Side-chain swaps in a minibinder for a PIN domain protein

The target is a PIN domain-containing protein from Terriglobia, possibly one domain of a longer chain. The site is a mostly helical surface where nonpolar side chains lie among arginines and other polar residues.

Target sequence: MPGYFLDTSAFAKLYHQEAGSQYVERLVEQKGSTAVVSRLSLVEIESVIAIKVRIGELDAAGQHLSRRRLLADISQGRVRIGPSIDERHYQIARRLLVRYGVAMALRTLDAVQLAVALDLQQAGLISVIVAADKRLCRVAEECACPTIDPGDPRVTTP

Starting binder, a helical miniprotein of 65 residues: DVKFYIEAFREANPENIEAVMYLLSPYFLNSPEAKEKYEKFKSGEMTFEEFLDWLEKFFEKEEAQ

A model of the two together, with the target as the first chain:
């Protein structure tokens, strides 16, 4: 059974139509698959939606609809909420930044996301990171975690 | 929006009820009563229907401010 970790850049595509949205929608609807988001992504998604409203890409009605869709996805199990983030994840994230912060420009929140994803991968709960973030994808590949970038026009249907 | 929240709970598979509660938890952070009711539901002291009935009234009261 495939397990997908959705970074916020991919997760957000479910709630605002943009390049790659159909790909992520089909991915989470695949029979027998599991899509997981970190608890950090539940924070980040509110910020992403707020920004889209402020810059005119989403109106207030769209904001309400986005929140309703998120609640429905969680209630129906199409998207699952990951574990509590604890000191183990912070230590992994710190080590990732020591190794990749300068060399590959890994940023703080991406390091936390990757720490959660790698921990889930080690537990056999996910096998692929889905992220529209080339930097995150490159670092994940260096850590032997396959990635899918739904925003890459060369990535086609699953 | 109260109807939508209650509908999400009613439609949730039993395995997803805790995830729904977690997603809605920011609306409970400042309400000791809401925390108490949820704990009673988790312990079995309140039935699911009793909890939903209380929750509907809670959201209606919070929306009215």
């Amino acid at each position: 059974m495939p397990g997908y970790f959705l970074d916020t850049s991919a997760f957000a595509k479910l709630y605002h139509q943009e390049a790659g949205s159909q790909y992520v929608e089909r991915l989470v609807e695949q029979k027998g698959s599991t899509a997981v988001v970190s608890r950090l992504s539940l924070v980040e998604i509110e910020s992403v939606i707020a920004i889209k409203v402020r810059i005119g890409e989403l109106d207030a009605a769209g904001q309400h609809l986005s929140r309703r869709r998120l609640l429905a996805d969680i209630s129906q199990g199409r998207v699952r909420i990951g574990p509590s983030i604890d000191e183990r994840h912070y230590q992994i994230a710190r080590r990732l930044l020591v190794r990749y912060g300068v060399a590959m420009a890994l940023r703080t929140l991406d390091a936390v996301q990757l720490a959660v994803a790698l921990d889930l991968q080690q537990a056999g709960l996910i096998s692929v990171i889905v992220a529209a973030d080339k930097r995150l994808c490159r670092v994940a590949e260096e850590c032997a975690c396959p990635t899918i970038d739904p925003g890459d026009p060369r990535v086609t249907t699953p | 929006d109260v109807k939508f929240y209650i509908e999400a709970f009613r439609e949730a598979n039993p395995e997803n009820i805790e995830a729904v509660m977690y997603l809605l938890s920011p609306y409970f952070l400042n309400s000791p009563e809401a925390k108490e009711k949820y704990e009673k539901f988790k312990s079995g002291e309140m039935t699911f229907e009793e909890f939903l009935d209380w929750l509907e009234k809670f959201f209606e009261k919070e929306e009215a401010q």

All structures and changes in binding described here come from computation, not from measurement. Every swap is made in the binder, and each variant is built on and compared with the running best, initially the starting design.

1. Q: The binder's Phe4, Tyr5, Ala8 and Leu23 all rest against target Leu71. Phe4 also meets target Arg68, and Leu23 meets Leu70 and Ile74. Is F4M/Y5L/A8I/L23N predicted to make the binder stickier? A: No, far less sticky. The modelled binder finds no reliable placement. A polar asparagine facing nonpolar side chains is a plausible cause, but the swaps cannot be separated.

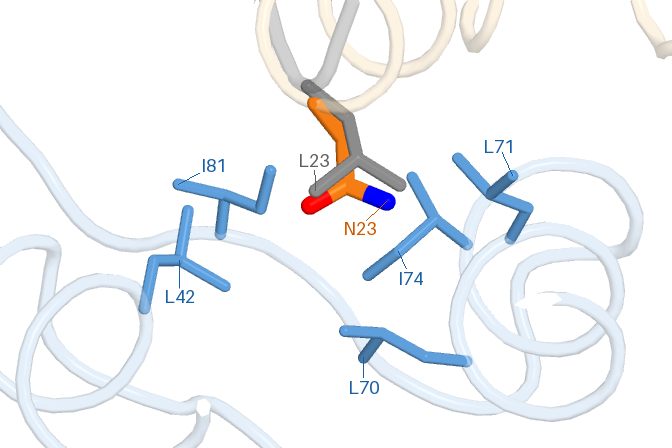
L23N near target Leu42, Leu70, Leu71, Ile74 and Ile81, with the old side chain gray, the new one orange and target residues blue. Only one of the repeated predictions is pictured each time, with dashes for its possible hydrogen bonds; a bond that most other predictions lack is treated as absent in the text.

2. Q: Binder Glu11 makes a backbone hydrogen bond to target Gln76, Ala12 touches Ser75, Val20 touches Ile74 and Ser75, and Leu23 covers the Leu70, Leu71 and Ile74 patch. Is the predicted binding of E11Y/A12N/V20W/L23W stronger or weaker? A: Much weaker. How it would dock is uncertain. The tryptophans may be too bulky for spaces that hold valine and leucine.

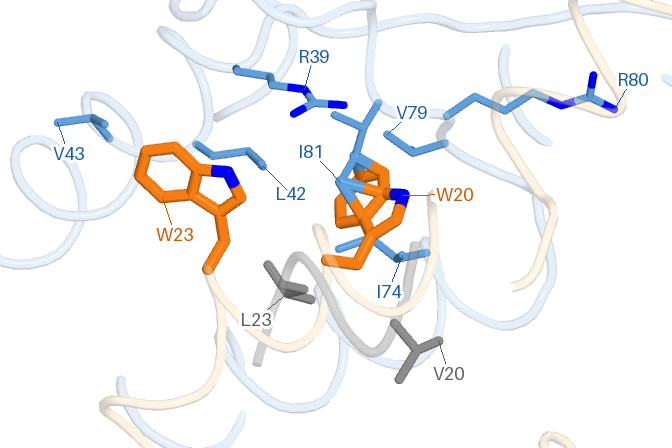
V20W and L23W near target Arg39, Leu42, Val43, Ile74, Val79, Arg80 and Ile81.

3. Q: Binder Glu11 has that backbone hydrogen bond to target Gln76. After E11Q, is the binder expected to bind more or less avidly? A: Apparently neither, so the starting design stays. Gln11 keeps no lasting contact with the target, suggesting that neither the bond nor the negative charge contributes much here.

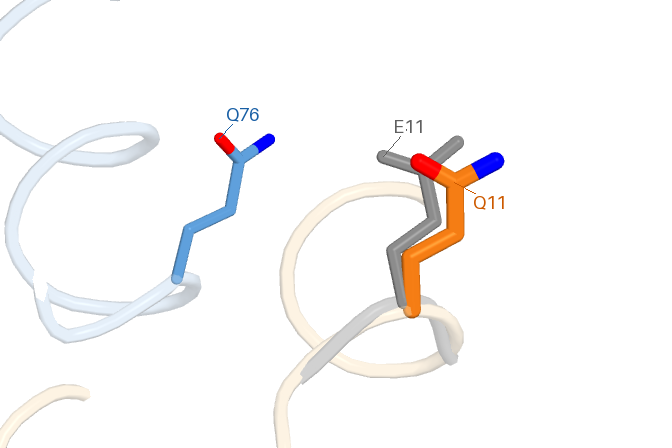
E11Q beside target Gln76.

4. Q: Binder Asp1, at the chain's tip, only grazes target His64. Can the D1Q variant out-bind the running best in the prediction? A: No, it roughly ties and is not kept. Gln1 grazes His64 too, and such a peripheral position probably has little influence.

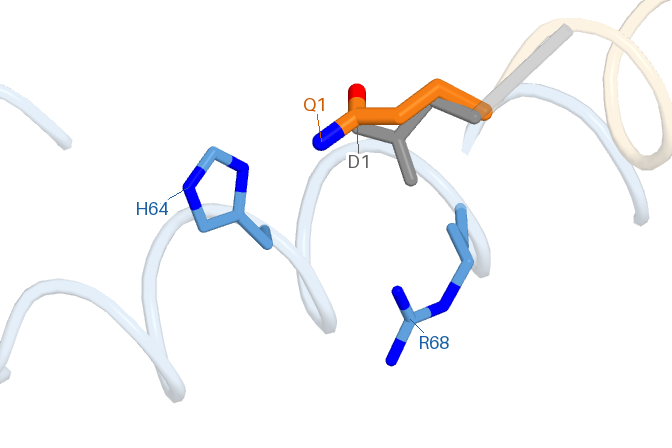
D1Q near target His64 and Arg68.

5. Q: Binder Phe4 touches target Arg68 and Leu71, Glu11 bonds to Gln76, Asn16 hydrogen-bonds to the Ser75 backbone, and Ala19 brushes Ile74 and Ile81. Does F4T/E11R/N16S/A19F make the modelled binder stickier? A: No, far less sticky. No dependable binding arrangement emerges. The shorter serine might miss Ser75, or the phenylalanine might crowd Ile81, but neither is tested alone.

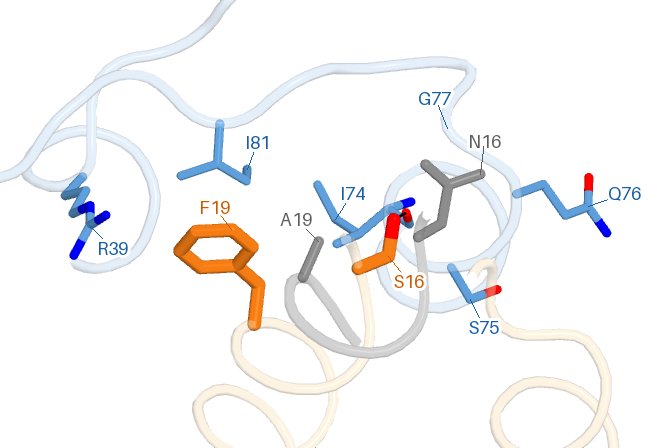
N16S and A19F near target Arg39, Ile74, Ser75, Gln76, Gly77 and Ile81.

6. Q: Binder Asp1 grazes target His64, Phe4 lies against Arg68 and Leu71, Ala8 touches Leu71, and Asn13 skims Ser75 and Gln76. Which word fits the predicted binding of D1S/F4D/A8I/N13L, stronger or weaker? A: Stronger, and it becomes the running best. Binder Ile8 spans target Arg68, Leu71 and Ala72, while Leu13 touches Gln76 and forms a backbone-to-backbone hydrogen bond with Ser75. Asp4 touches His64 and makes a backbone hydrogen bond to Arg68, and Ser1 makes no lasting contact. Binder Tyr5 gains a hydrogen bond to His64, though Tyr22, Leu23 and Leu24 lose some packing. Broader nonpolar coverage by Ile8 may help, but the credit belongs to the whole set.

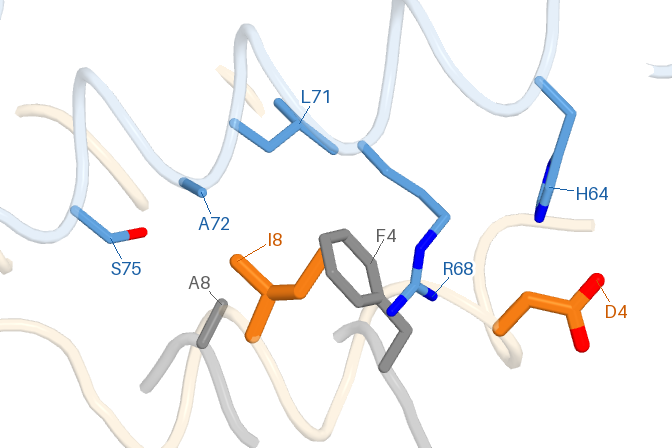
F4D and A8I near target His64, Arg68, Leu71, Ala72 and Ser75.

7. Q: Binder Ala19 now sits against target Ile81. After A19D, is the binder predicted to bind more or less avidly? A: More avidly, it seems, and this variant becomes the running best. Asp19 forms a salt bridge with target Arg80 and hydrogen-bonds to the backbone of Ile81 while still touching that residue. A short acidic side chain appears well matched to the positive charge and backbone donor here. Binder Val20, Tyr22 and Leu23 regain contact with target Ile74, Ile81 and Leu70 respectively, while Asp4 loses its contacts.

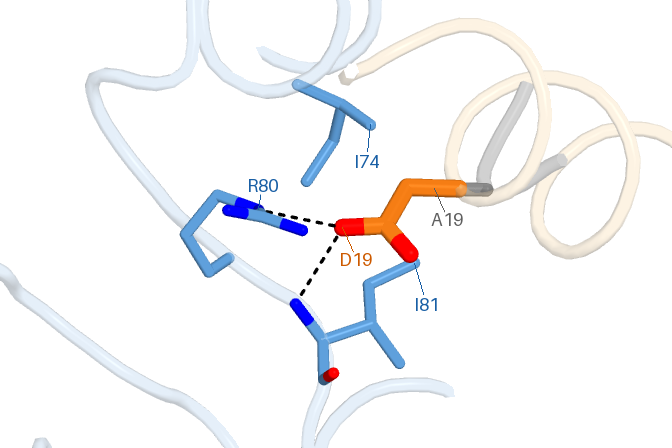
A19D near target Ile74, Arg80 and Ile81.

8. Q: Binder Leu23 nestles against target Leu70, Leu71 and Ile74. Is the L23A variant expected to out-bind the running best? A: No, it falls far short. Ala23 only skims target Leu71, Ile74 and Ile81. Its methyl group probably leaves the hydrophobic patch underfilled, and new contacts from binder Asp4 and Leu13 do not compensate.

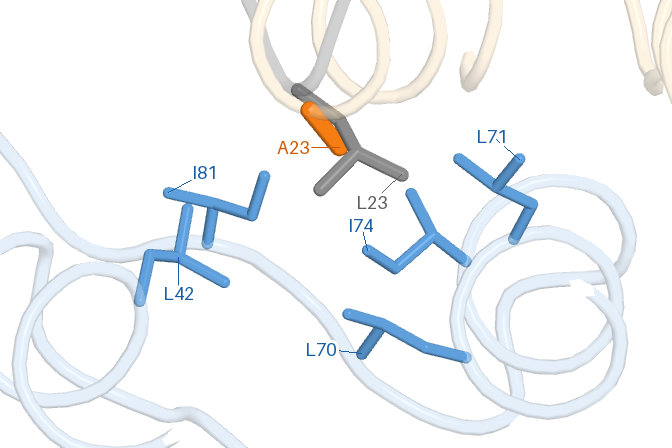
L23A near target Leu42, Leu70, Leu71, Ile74 and Ile81.

9. Q: Binder Ile6 and Glu56 have no lasting target contacts, Glu11 bonds to target Gln76, and Tyr22 lies against Arg39, Leu42 and Ile81. Is I6A/E11N/Y22L/E56K predicted to make the binder stickier? A: No, far less sticky. Asn11 and Leu22 keep the old partners, and binder Tyr27 gains a hydrogen bond to target Arg67 as Tyr5 loses its bond to His64. These contacts do not explain so large a drop. Shrinking Ile6 might weaken the binder's own fold, or leucine might cover less surface than tyrosine.

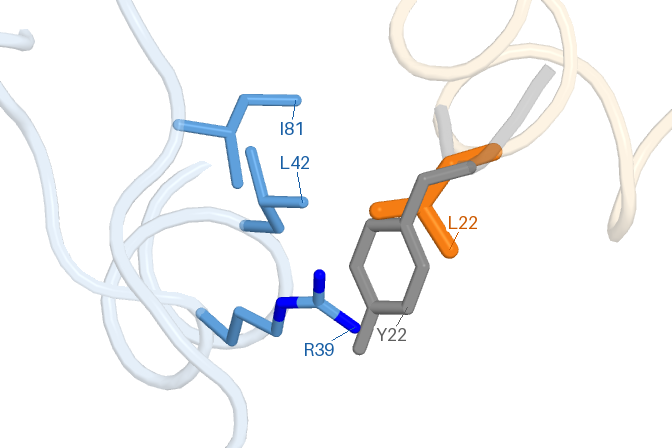
Y22L near target Arg39, Leu42 and Ile81.

10. Q: Binder Phe9 brushes target Ser75 and Glu15 brushes Arg80, while Val20 and Leu23 flank Ile74. Is the computed binding of F9N/E15R/V20L/L23G stronger or weaker? A: Much weaker. The complex cannot be modelled with confidence. Glycine removes the side chain at 23 and tends to destabilize helices, so it is a likely contributor, although the other swaps may also hurt.

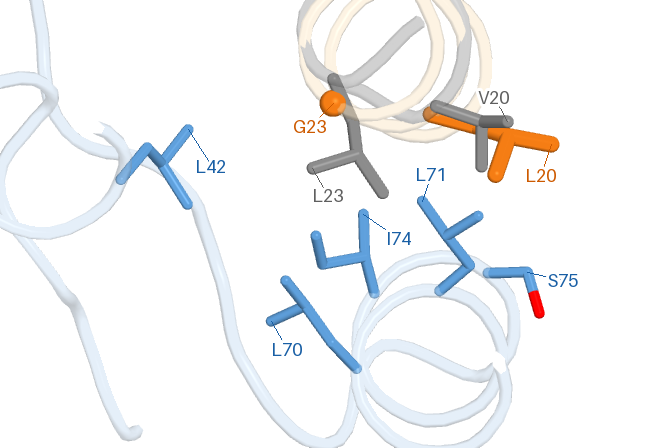
V20L and L23G near target Leu42, Leu70, Leu71, Ile74 and Ser75.

11. Q: Binder Ile8 covers target Arg68, Leu71 and Ala72, Glu11 and Leu13 make backbone bonds to Gln76 and Ser75, and Asp19 pairs with Arg80. After I8V/E11R/L13W/D19T, is the binder expected to bind more or less avidly? A: Far less avidly, it seems. Its position on the target is left unresolved. Threonine cannot form the salt bridge, and another arginine may be unwelcome near this arginine-rich surface, but no single swap can be blamed.

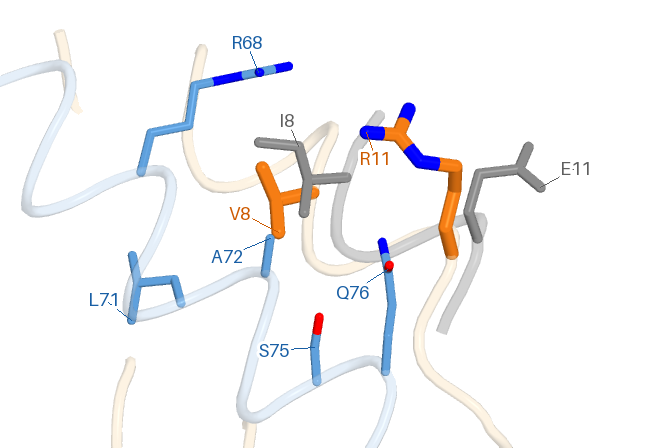
I8V and E11R near target Arg68, Leu71, Ala72, Ser75 and Gln76.

12. Q: Binder Val20 presses against target Ile74 and Ser75. Can the V20S variant out-bind the running best in the prediction? A: No, it falls short. Ser20 makes only glancing contact with target Leu71, Ile74 and Ser75. A smaller, polar side chain probably covers Ile74 less well, a loss that extra packing by binder Asp4, Leu13 and Leu24 does not offset.

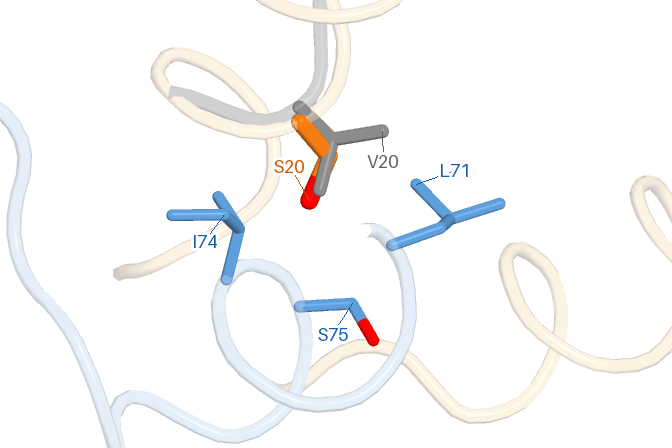
V20S near target Leu71, Ile74 and Ser75.

13. Q: Binder Leu23 contacts target Leu70, Leu71 and Ile74. Does L23I make the modelled binder stickier? A: No, far less sticky. Ile23 touches target Leu42 and Leu71 but gives up Leu70 and Ile74, while binder Val20 loses Ile74 and Tyr22 loses Ile81. Isoleucine matches leucine in size but branches closer to the backbone, so shape appears to matter here as well as hydrophobicity.

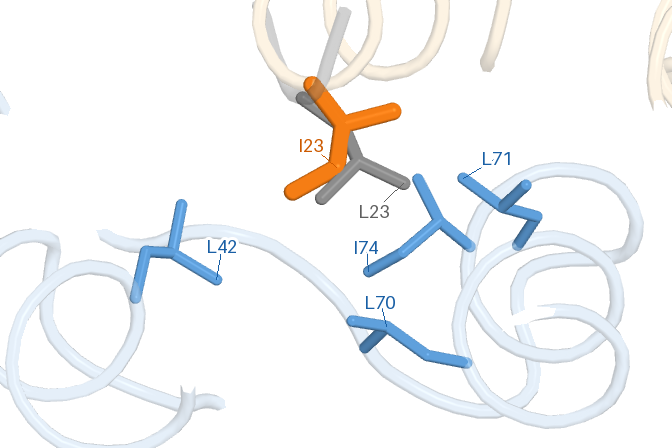
L23I near target Leu42, Leu70, Leu71 and Ile74.

14. Q: Binder Tyr5 hydrogen-bonds to target His64 and touches Arg68 and Leu71. Binder Asp19 pairs with target Arg80, Tyr22 meets Arg39, Leu42 and Ile81, and Phe58 has no lasting target contact. Is the predicted binding of Y5F/D19S/Y22L/F58A stronger or weaker? A: Weaker. Phe5 lies along target His64, Arg67, Arg68 and Leu71 without the hydrogen bond, and Leu22 keeps the old partners. Ser19 still touches Ile81 but loses the salt bridge and the bond to the backbone. That loss is a plausible cause, though trimming Phe58 could also loosen the binder's fold.

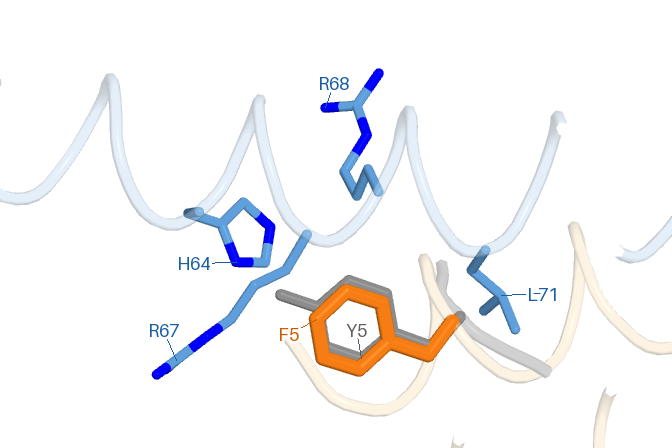
Y5F near target His64, Arg67, Arg68 and Leu71.

15. Q: Binder Tyr5 bonds to target His64 and leans on Arg68 and Leu71. After Y5F alone, is the binder predicted to bind more or less avidly? A: Apparently neither, and the swap is not kept. Phe5 retains the contacts with Arg68 and Leu71, so the hydroxyl and its hydrogen bond seem dispensable. The previous variant's decline therefore probably involves its other swaps.

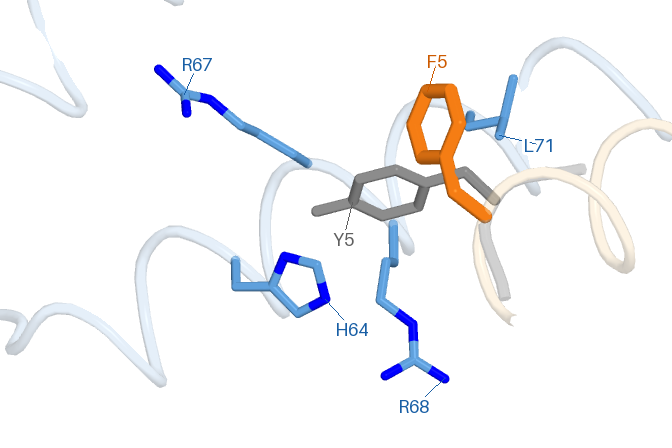
Y5F near target His64, Arg67, Arg68 and Leu71.

16. Q: Binder Glu62, in the fourth helix, makes no lasting contact with the target. Is the E62K variant expected to out-bind the running best? A: No, it roughly ties, and the running best stays. Lys62 does not engage the target either, which likely explains why reversing the charge matters little.

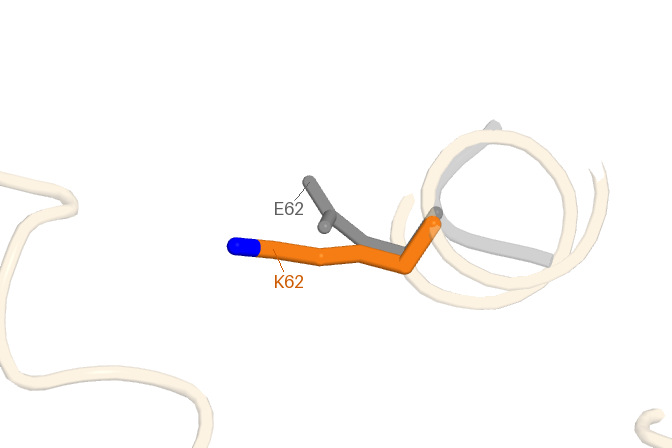
E62K, with no target residue close enough to be drawn.

17. Q: Binder Ile8 and Leu23 both meet target Leu71 and its neighbors, Leu13 bonds to the Ser75 backbone, and Asp19 pairs with Arg80. Is I8A/L13D/D19S/L23A predicted to make the binder stickier? A: No, far less sticky. Ala8, Asp13 and Ala23 make only faint contact, and Ser19 retains just its packing against target Ile81. Binder Tyr27 gains a hydrogen bond to target Glu46, but Glu11 loses its bond to Gln76. L23A alone causes a large predicted drop, so the cost of the other swaps is unclear.

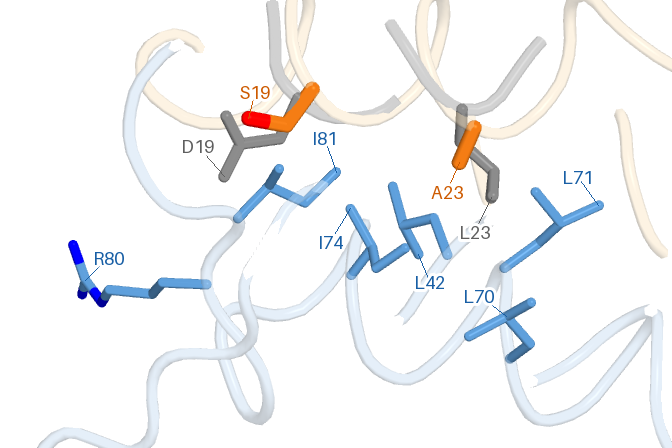
D19S and L23A near target Leu42, Leu70, Leu71, Ile74, Arg80 and Ile81.

18. Q: Binder Ala12 touches target Ser75, Leu13 bonds to its backbone, Glu15 brushes Arg80, and Val20 meets Ile74 and Ser75. Is the computed binding of A12R/L13K/E15V/V20I stronger or weaker? A: Much weaker. Ile20 keeps valine's partners, but Lys13 loses contact, Arg12 moves to target Gln76, and Val15 takes over the backbone bond with Ser75. Binder Tyr5, Glu11 and Asn16 lose their hydrogen bonds. The loop seems to sit differently, and added positive charge may suit this site poorly, though no swap is isolated.

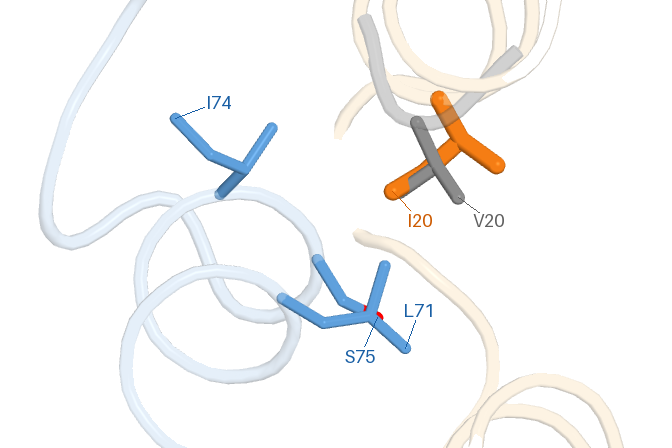
V20I near target Leu71, Ile74 and Ser75.

The best design overall is variant 7, carrying D1S/F4D/A8I/N13L/A19D. It is predicted to bind far better than the starting design, and its interface is modelled with confidence.

Final sequence: SVKDYIEIFREALPENIEDVMYLLSPYFLNSPEAKEKYEKFKSGEMTFEEFLDWLEKFFEKEEAQ

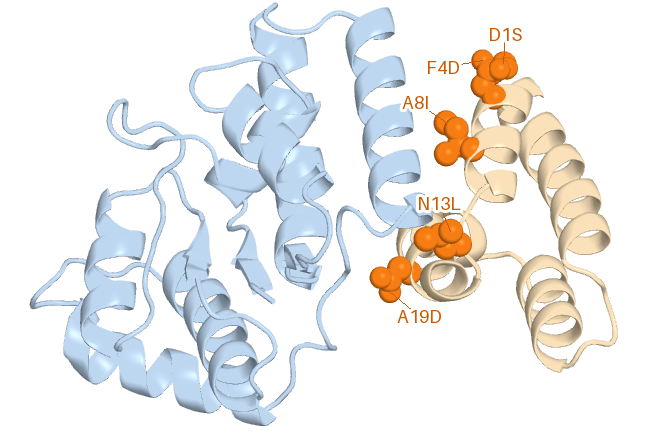
The whole final complex, with the target pale blue, the binder pale orange and side chains that differ from the start as orange spheres.

The predictions favor a binder that covers the target's Leu70, Leu71 and Ile74 patch with well-fitted nonpolar side chains. The clearest preference is leucine at binder position 23, where both alanine and isoleucine fare far worse. Valine at 20 is favored over serine, and aspartate at 19 over alanine, probably because it engages target Arg80 and the Ile81 backbone.

The favored design also places binder Ile8 against target Arg68, Leu71 and Ala72, Leu13 and Asn16 in hydrogen bonds with the Ser75 backbone, and Tyr22 against Arg39, Leu42 and Ile81. These positions change only in combinations, so their individual worth is less certain. Binder position 5 accepts either tyrosine or phenylalanine, and positions 1, 11 and 62 tolerate the single swaps tried.

The predictions argue against shrinking or reshaping Leu23 and against a small polar residue at 20. More tentatively, they disfavor tryptophans at those positions, losing the acid at 19, and adding positive charge around the loop that meets target Ser75 and Gln76.